Client: The target is a Crp/Fnr family transcriptional regulator from Bacteroidota.

Target sequence: MTTQLLSKIKEIIELTENEESQISKYWKHKTIHKNEFLLRNGDVCKYDSYILEGSFKAFRLNPETGKEEIIFLAIEDWWASDLESFSNQTASYFNIEALENSKVLQISKISFDLMLDEIPKMEKFFRIILQNYLSTIQKRLLSYNSTNSEQRYLDFVKKYSKLNERMPQYLIASFLGITPEFLSALKKKVIKS

Starting minibinder: MSIVEQISEVIRKLLEILRNGDPDSSRKFRYYLNKLFRLVRSSNDPEGQELLKIVYGRPFFFS

The two are predicted to dock like this:
């Protein structure tokens, strides 16, 4: 059932019952078990995945240390894919792994294109999502040169409060590019302010 | 032109393409989207790692 995704779509565009039914045909549920890979670095990202339940980490392995370098973390109502790999059907740049038992709605690149051809209103929906994504990146870039670790933490907490509450501290620290000890110190400093 | 400025310019072009709403612009959109990812991946310093995080994340419906 695609009710959760359709609810989000309807926040942006109007859909008839027939259009909802047509959209639902293109999406498939998939269960991803804890520690299972949704995407492996080097494989083609065949699916865009909308997170219904659970959480994921996107990362690359550092070749010198073997440590996971977090690119992004994702929770319910977020997308888990490599957008470049999905769009071009080329080798992915990173891994995506479930942090817990998760459920996603998946659409293949082929089905995505067919859905947009059959239901043109969905082009408007994805165009608006892409505009929001690009605008957000643009805003973050404007502040990029003037930020330090403390400011990056404050921005993270402000913008991603649900993610901050949901994730283990070591993953947040890795995402921010700092040690867990330094993150703990930053949290204490912010609370006292 | 710095890498951040080059990325910002590519994003402005992508936004312009999306505002036009022209389906025939999809090839142009793909070209600049690929350029965006190439620029981010080509940076070899700590700046590049932060840019990866900024660009590759795609939260749905955040403000």
């Amino acid at each position: 059932m695609t009710t959760q995704l359709l609810s989000k779509i309807k926040e942006i565009i109007e859909l008839t019952e027939n259009e909802e039914s047509q959209i639902s045909k293109y999406w498939k549920h998939k269960t991803i078990h804890k520690n299972e890979f949704l995407l492996r670095n080097g494989d083609v990202c065949k699916y865009d995945s909308y997170i219904l339940e659970g959480s994921f980490k996107a990362f690359r392995l550092n070749p010198e240390t073997g440590k996971e370098e977090i690119i992004f973390l994702a929770i319910e109502d977020w997308w888990a894919s490599d957008l470049e790999s999905f769009s071009n059907q080329t080798a992915s740049y990173f891994n995506i792994e479930a942090l817990e038992n998760s459920k996603v709605l998946q659409i293949s690149k082929i089905s995505f294109d067919l859905m947009l051809d059959e239901i043109p209103k969905m082009e408007k929906f994805f165009r608006i999502i892409l505009q929001n994504y690009l605008s957000t990146i643009q805003k973050r870039l404007l502040s990029y040169n003037s930020t330090n670790s403390e400011q990056r933490y404050l921005d993270f907490v402000k913008k991603y409060s649900k993610l901050n509450e949901r994730m283990p501290q070591y993953l947040i620290a890795s995402f921010l590019g700092i040690t867990p000890e330094f993150l703990s110190a930053l949290k204490k400093k912010v609370i006292k302010s | 032109m710095s890498i951040v400025e080059q990325i910002s310019e590519v994003i402005r072009k992508l936004l312009e393409i999306l505002r036009n709403g022209d389906p025939d612009s999809s090839r142009k959109f793909r070209y600049y989207l690929n350029k965006l990812f190439r620029l981010v991946r080509s940076s070899n310093d700590p700046e590049g790692q932060e840019l990866l995080k900024i660009v590759y994340g795609r939260p749905f419906f955040f403000s």

Consultant: All structures and outcomes here come from computation, not measurement.

Client: Does R19L/E50Y retain, exceed or fall short of the starting design's binding?

Consultant: It is predicted to fall short. Binder Glu50 forms a salt bridge with target Arg152. Tyrosine still touches that arginine but cannot pair with its charge, a plausible cost. Binder position 19 only grazes target Gln131 either way.

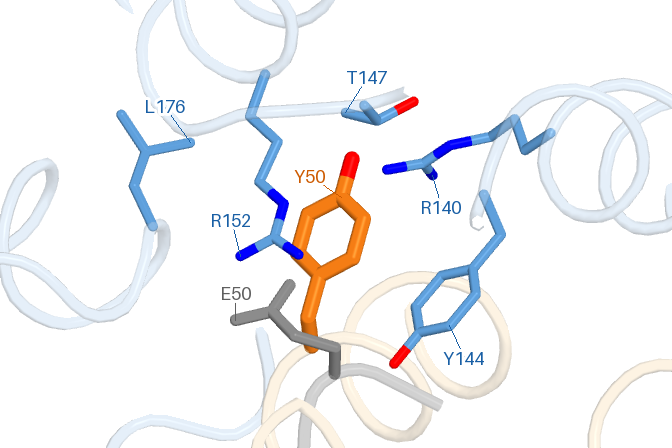
E50Y near target Tyr144 and Arg152, with old side chains gray, new ones orange and target residues blue. Dashes in these pictures mark polar contacts in a single prediction; the text counts only contacts that most of the models share.

Client: Does R41W/L52F leave binding unchanged?

Consultant: No, predicted binding goes down. Binder Trp41 keeps arginine's contact with target Tyr93 but loses the salt bridge to target Glu84. Binder position 52 shifts from target Tyr93 to Arg60. Either substitution could be responsible.

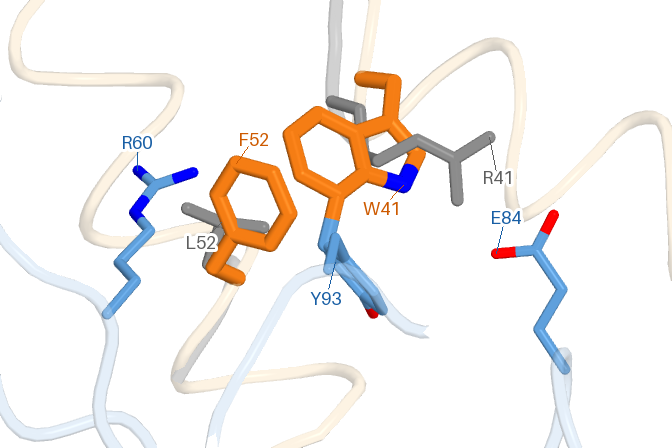
R41W/L52F with target Arg60, Glu84 and Tyr93.

Client: Rate L52F/Y56P: helps, hurts or neutral?

Consultant: It hurts predicted binding badly, and no reliable complex emerges. In the parent sequence, Tyr56 lies against target Ile71, Phe72, Tyr93 and Phe94 and hydrogen-bonds to Glu84. Proline removes that aromatic ring and may disrupt the binder's third helix. It is the likelier culprit, since the previous round included L52F and suffered less.

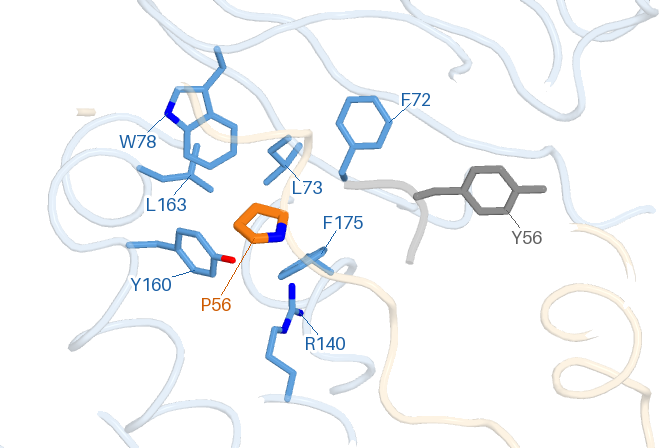
Y56P laid onto the earlier design's pose, near target Phe72, Leu73 and Trp78.

Client: Assess whether V4N/F37M/Y56N/F61Y damages binding.

Consultant: It does; predicted binding suffers severely, again without a trustworthy placement. Binder Val4 normally meets target Leu141 and Tyr144, Phe37 meets target Leu83 and Glu84, and binder Phe61 has no consistent partner. Small, polar asparagines at binder positions 4 and 56 probably suit their hydrophobic surroundings poorly, though neither is isolated.

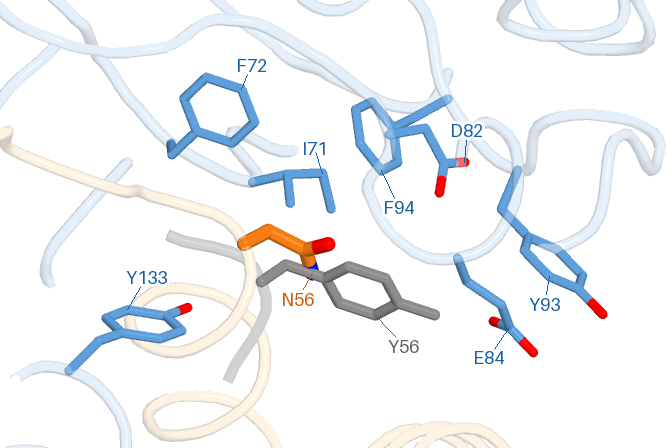
Y56N with target Ile71, Glu84, Tyr93 and Phe94.

Client: Where does D24I/R58P stand relative to the parent sequence?

Consultant: Ahead in predicted binding, so it becomes the parent sequence. Binder Asp24 has no stable partner, whereas isoleucine nestles among target Phe112, Leu116, Phe126, Arg127 and Leu130, and makes a backbone hydrogen bond to Glu123. Binder Pro58 gives up arginine's salt bridge to target Asp48 and its contacts with Trp79, Leu83 and Tyr133. Filling the hydrophobic patch plausibly outweighs those losses.

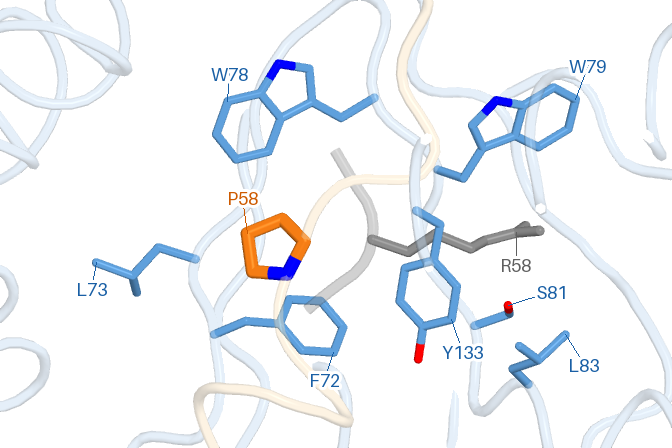
R58P with target Trp79, Leu83 and Tyr133.

Client: Verdict on I11V/S25R/Y56F/F61Y?

Consultant: Beneficial, by prediction, and all four substitutions carry forward. Binder Arg25 replaces an unengaged serine, forming salt bridges with target Asp113 and Asp117 and touching Leu116. Binder Phe56 loses the hydrogen bond to target Glu84 but still touches it and Phe94. Binder Tyr61 settles against target Trp78, while Val11 keeps isoleucine's partners, target Leu134, Ile137 and Gln138. The new charge pairing is an attractive explanation, though credit cannot be divided.

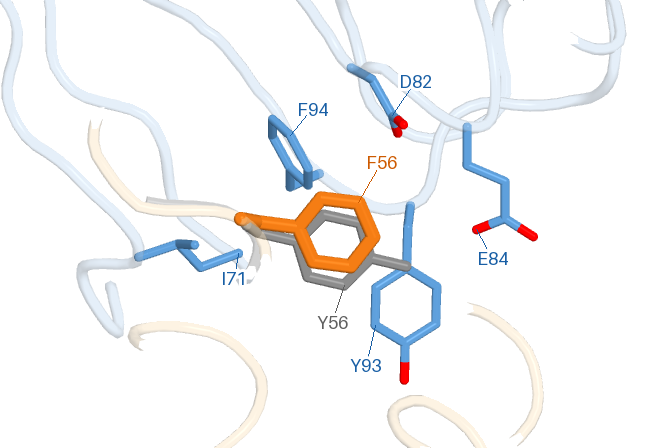
Y56F with target Glu84, Tyr93 and Phe94.

Client: Does I7L/P59S retain, exceed or fall short of the parent sequence's binding?

Consultant: It is predicted to retain it, so the parent sequence stays. Binder Leu7 meets target Leu141 just as isoleucine does, a conservative exchange. Binder position 59 trades target Trp79 for neighboring Trp78, suggesting that this loop can adjust.

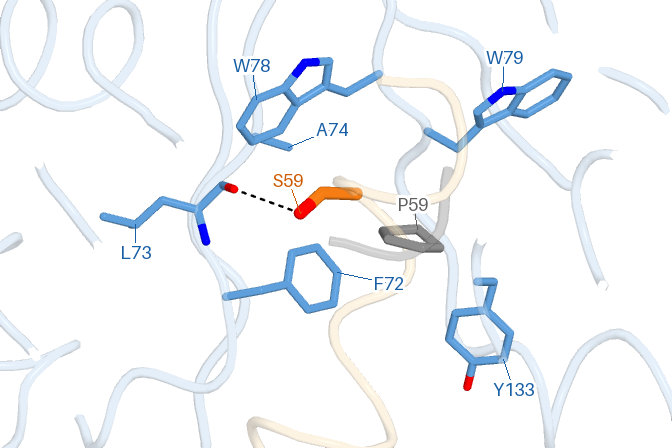
P59S with target Trp78 and Trp79.

Client: Does R12L/I24D/R25I/R41I leave binding unchanged?

Consultant: No, predicted binding drops sharply. Binder Asp24 and Ile25 disengage, abandoning the hydrophobic patch and the salt bridges to target Asp113 and Asp117. Binder Ile41 keeps target Tyr93 but loses the Glu84 salt bridge, while binder position 12 remains marginal. This supports the importance of binder positions 24, 25 and 41 as a group.

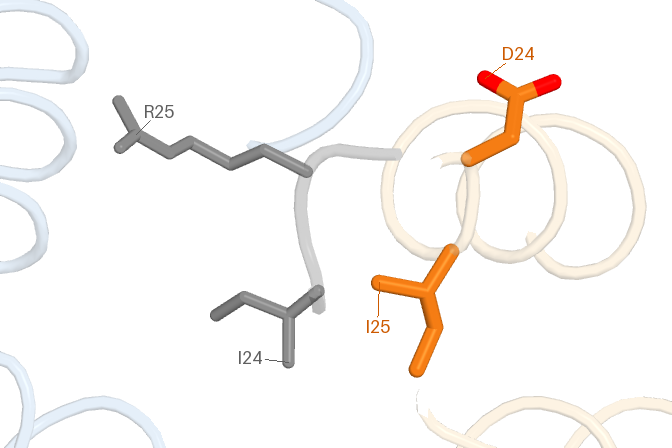
I24D/R25I with the old binder laid onto the new pose, and no target residue close enough to draw.

Client: Rate L14F/L15Y/N34E/L51I: helps, hurts or neutral?

Consultant: It hurts, according to the prediction. Binder Phe14 and Tyr15 both still reach target Leu134, so contacts show no clear penalty for their bulk. Binder Glu34 loses asparagine's hydrogen bond to target Asn88 and sits near target Glu84, where like charges may repel. Binder Ile51 loses a faint contact with target Leu141.

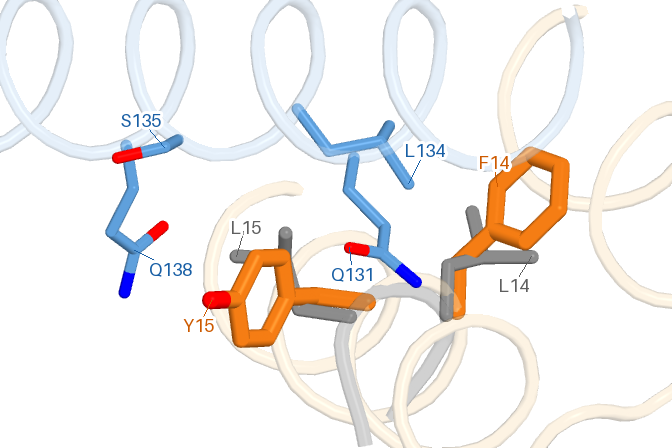
L14F/L15Y with target Gln131, Leu134 and Gln138.

Client: Assess whether F60H/S63Q damages binding.

Consultant: It doesn't; predicted binding is stable. Binder Phe60 lies against target Trp79, Ile129, Leu130 and Tyr133, while histidine only brushes Asp77, Trp78 and Tyr160. Binder position 63 stays unengaged. The contacts don't explain why that loss costs so little.

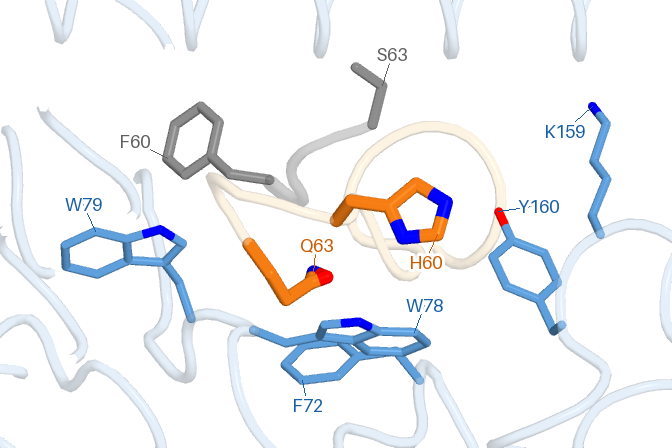
F60H/S63Q with the old binder laid onto the new pose, near target Trp78, Trp79 and Tyr160.

Client: Where does P59S/F60H stand relative to the parent sequence?

Consultant: Level in predicted binding. Binder Ser59 only skims target Trp79, and binder His60 moves to target Trp78 and Tyr160. Binder Tyr61 takes over target Trp79 and Ile129, so one ring in the tail may stand in for another.

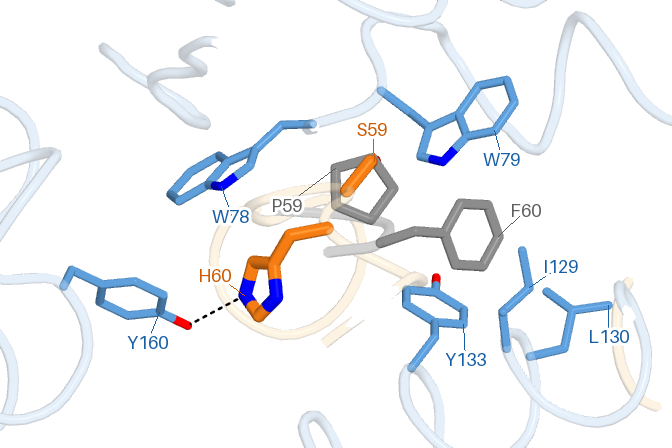
P59S/F60H with target Trp78, Trp79, Ile129 and Tyr160.

Client: Verdict on R12Q/Q49R/F60H/F62Y?

Consultant: Predicted neutral. Binder Arg49 turns a hydrogen bond with target Glu69 into a salt bridge. Binder Tyr62 leaves phenylalanine's site among target Lys8, Ile12, Phe125 and Ile129 to hydrogen-bond with the backbone of Asp77 and Trp78. Binder Gln12 and His60 make only faint contact. Gains and losses may cancel.

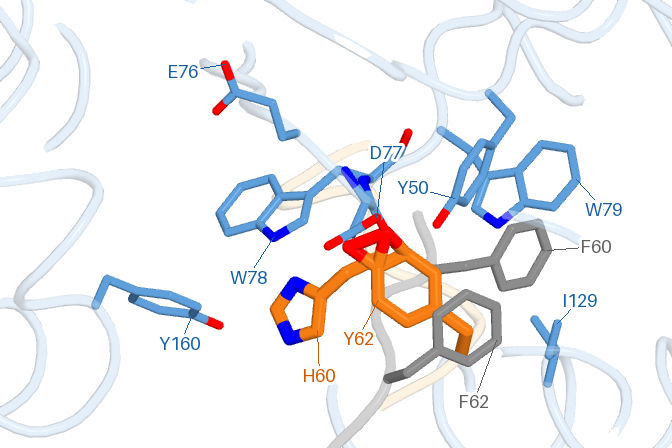
F60H/F62Y with target Asp77, Trp78 and Ile129.

Client: Does Q49R/P59S retain, exceed or fall short of the parent sequence's binding?

Consultant: It is expected to retain it. Here binder Arg49 hardly reaches target Glu69, so that salt bridge looks unreliable. Binder Ser59, which unlike proline can donate hydrogen bonds, bonds to the backbone of target Trp79 without evident benefit.

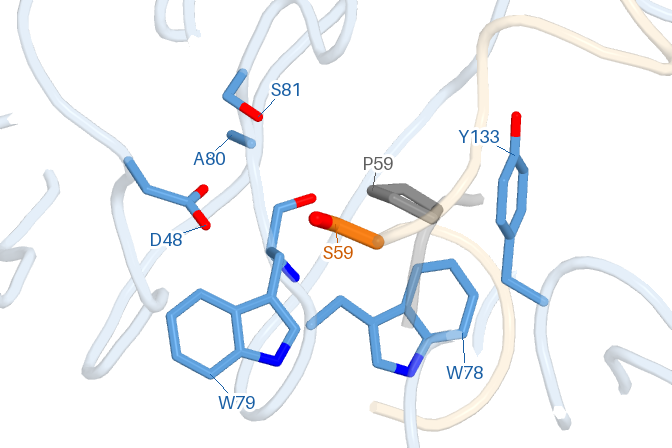
P59S with target Trp78, Trp79 and Ala80.

Client: Does I7T/R30E/F37R/L51I leave binding unchanged?

Consultant: No, computed binding goes down. Binder Arg37 hydrogen-bonds to target Thr90 but loses phenylalanine's hydrophobic contact with Leu83, and binder Arg41 loses its salt bridge to target Glu84. Those losses may outweigh R30E's removal of a positive charge near target Lys109. Binder Thr7 still touches target Leu141, while binder Ile51 does not.

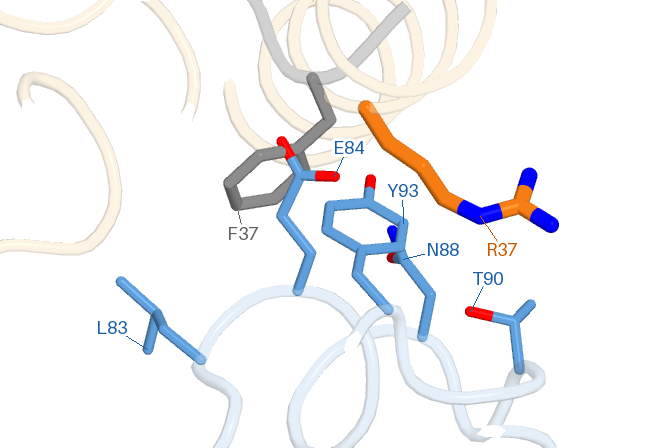
F37R with target Leu83, Glu84 and Thr90.

Client: Rate D22E/I54E/F56L/Y61L: helps, hurts or neutral?

Consultant: The prediction says it hurts. Binder Glu54 gains a salt bridge to target Lys159 but surrenders isoleucine's contacts with Leu141 and Tyr144. Binder Leu56 shifts from target Glu84 and Phe94 to Ile71 and Tyr93. Binder Leu61 lets go of target Trp78, and binder position 22 stays peripheral. Poorer hydrophobic fit is a plausible cause.

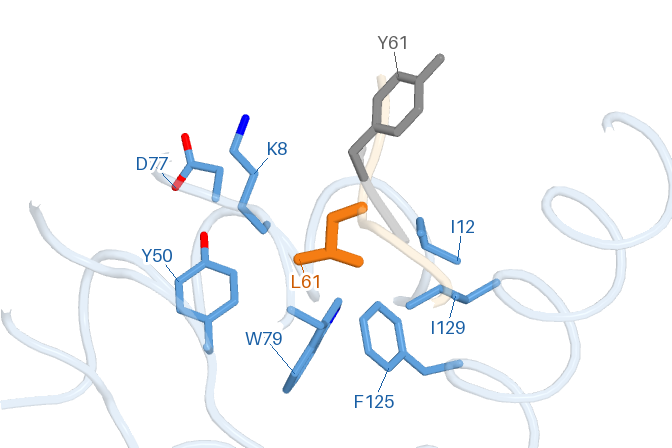
Y61L with target Asp77, Trp79 and Ile129.

Client: Assess whether S8Q/P58Q/P59S/F60H damages binding.

Consultant: It doesn't; predicted binding holds steady. Binder Gln8 makes fuller contact with target Leu141 than serine does. Binder Gln58 moves from target Trp78 to Phe72 and Trp79, hydrogen-bonding to the latter's backbone. Binder Ser59 drifts off target Trp79, His60 meets target Trp78, and binder Tyr61 picks up target Trp79. The tail apparently has several comparable arrangements.

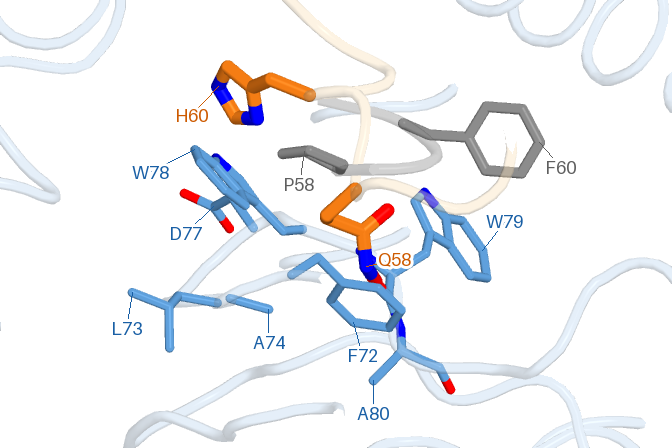
P58Q/F60H with target Phe72, Trp78 and Trp79.

Client: Which design is best overall?

Consultant: The parent sequence from round six, carrying I11V/D24I/S25R/Y56F/R58P/F61Y. It is predicted to bind better than the start, with a confidently modelled interface.

Final sequence: MSIVEQISEVVRKLLEILRNGDPIRSRKFRYYLNKLFRLVRSSNDPEGQELLKIVFGPPFYFS

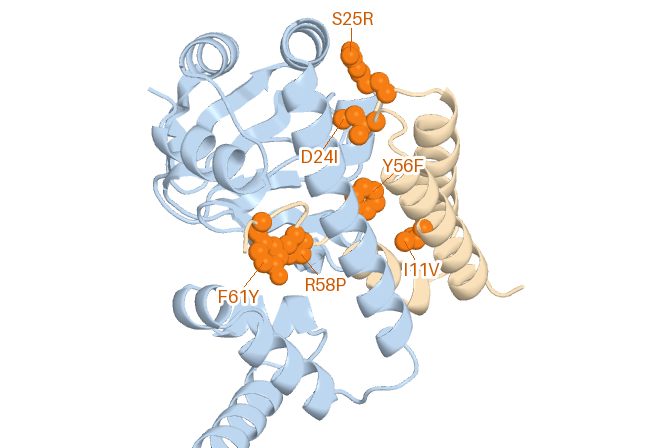
The final complex, target pale blue and binder pale orange, with side chains that differ from the start as orange spheres.

Client: What does this target want from a binder?

Consultant: The predictions favor a broad hydrophobic face supported by well-placed charges, though combined substitutions leave individual contributions uncertain. Binder positions 4, 7, 11, 14, 15, 18 and 54 suit aliphatic side chains along the target helix from Arg127 to Tyr144. Binder position 24 suits isoleucine beside target Phe112 and Phe126. Aromatic rings are favored at binder position 37, by target Leu83, and position 56, by target Phe94.

Among polar contacts, the predictions favor binder Arg25 facing target Asp113 and Asp117, binder Arg41 facing target Glu84, and binder Asn34 facing target Asn88, with glutamate kept at binder position 50. The binder's tail, from position 58 onward, tolerates considerable change.

They argue against proline, asparagine or leucine at binder position 56, acidic residues at 24, 34 or 54, and giving up the arginines at 25 and 41.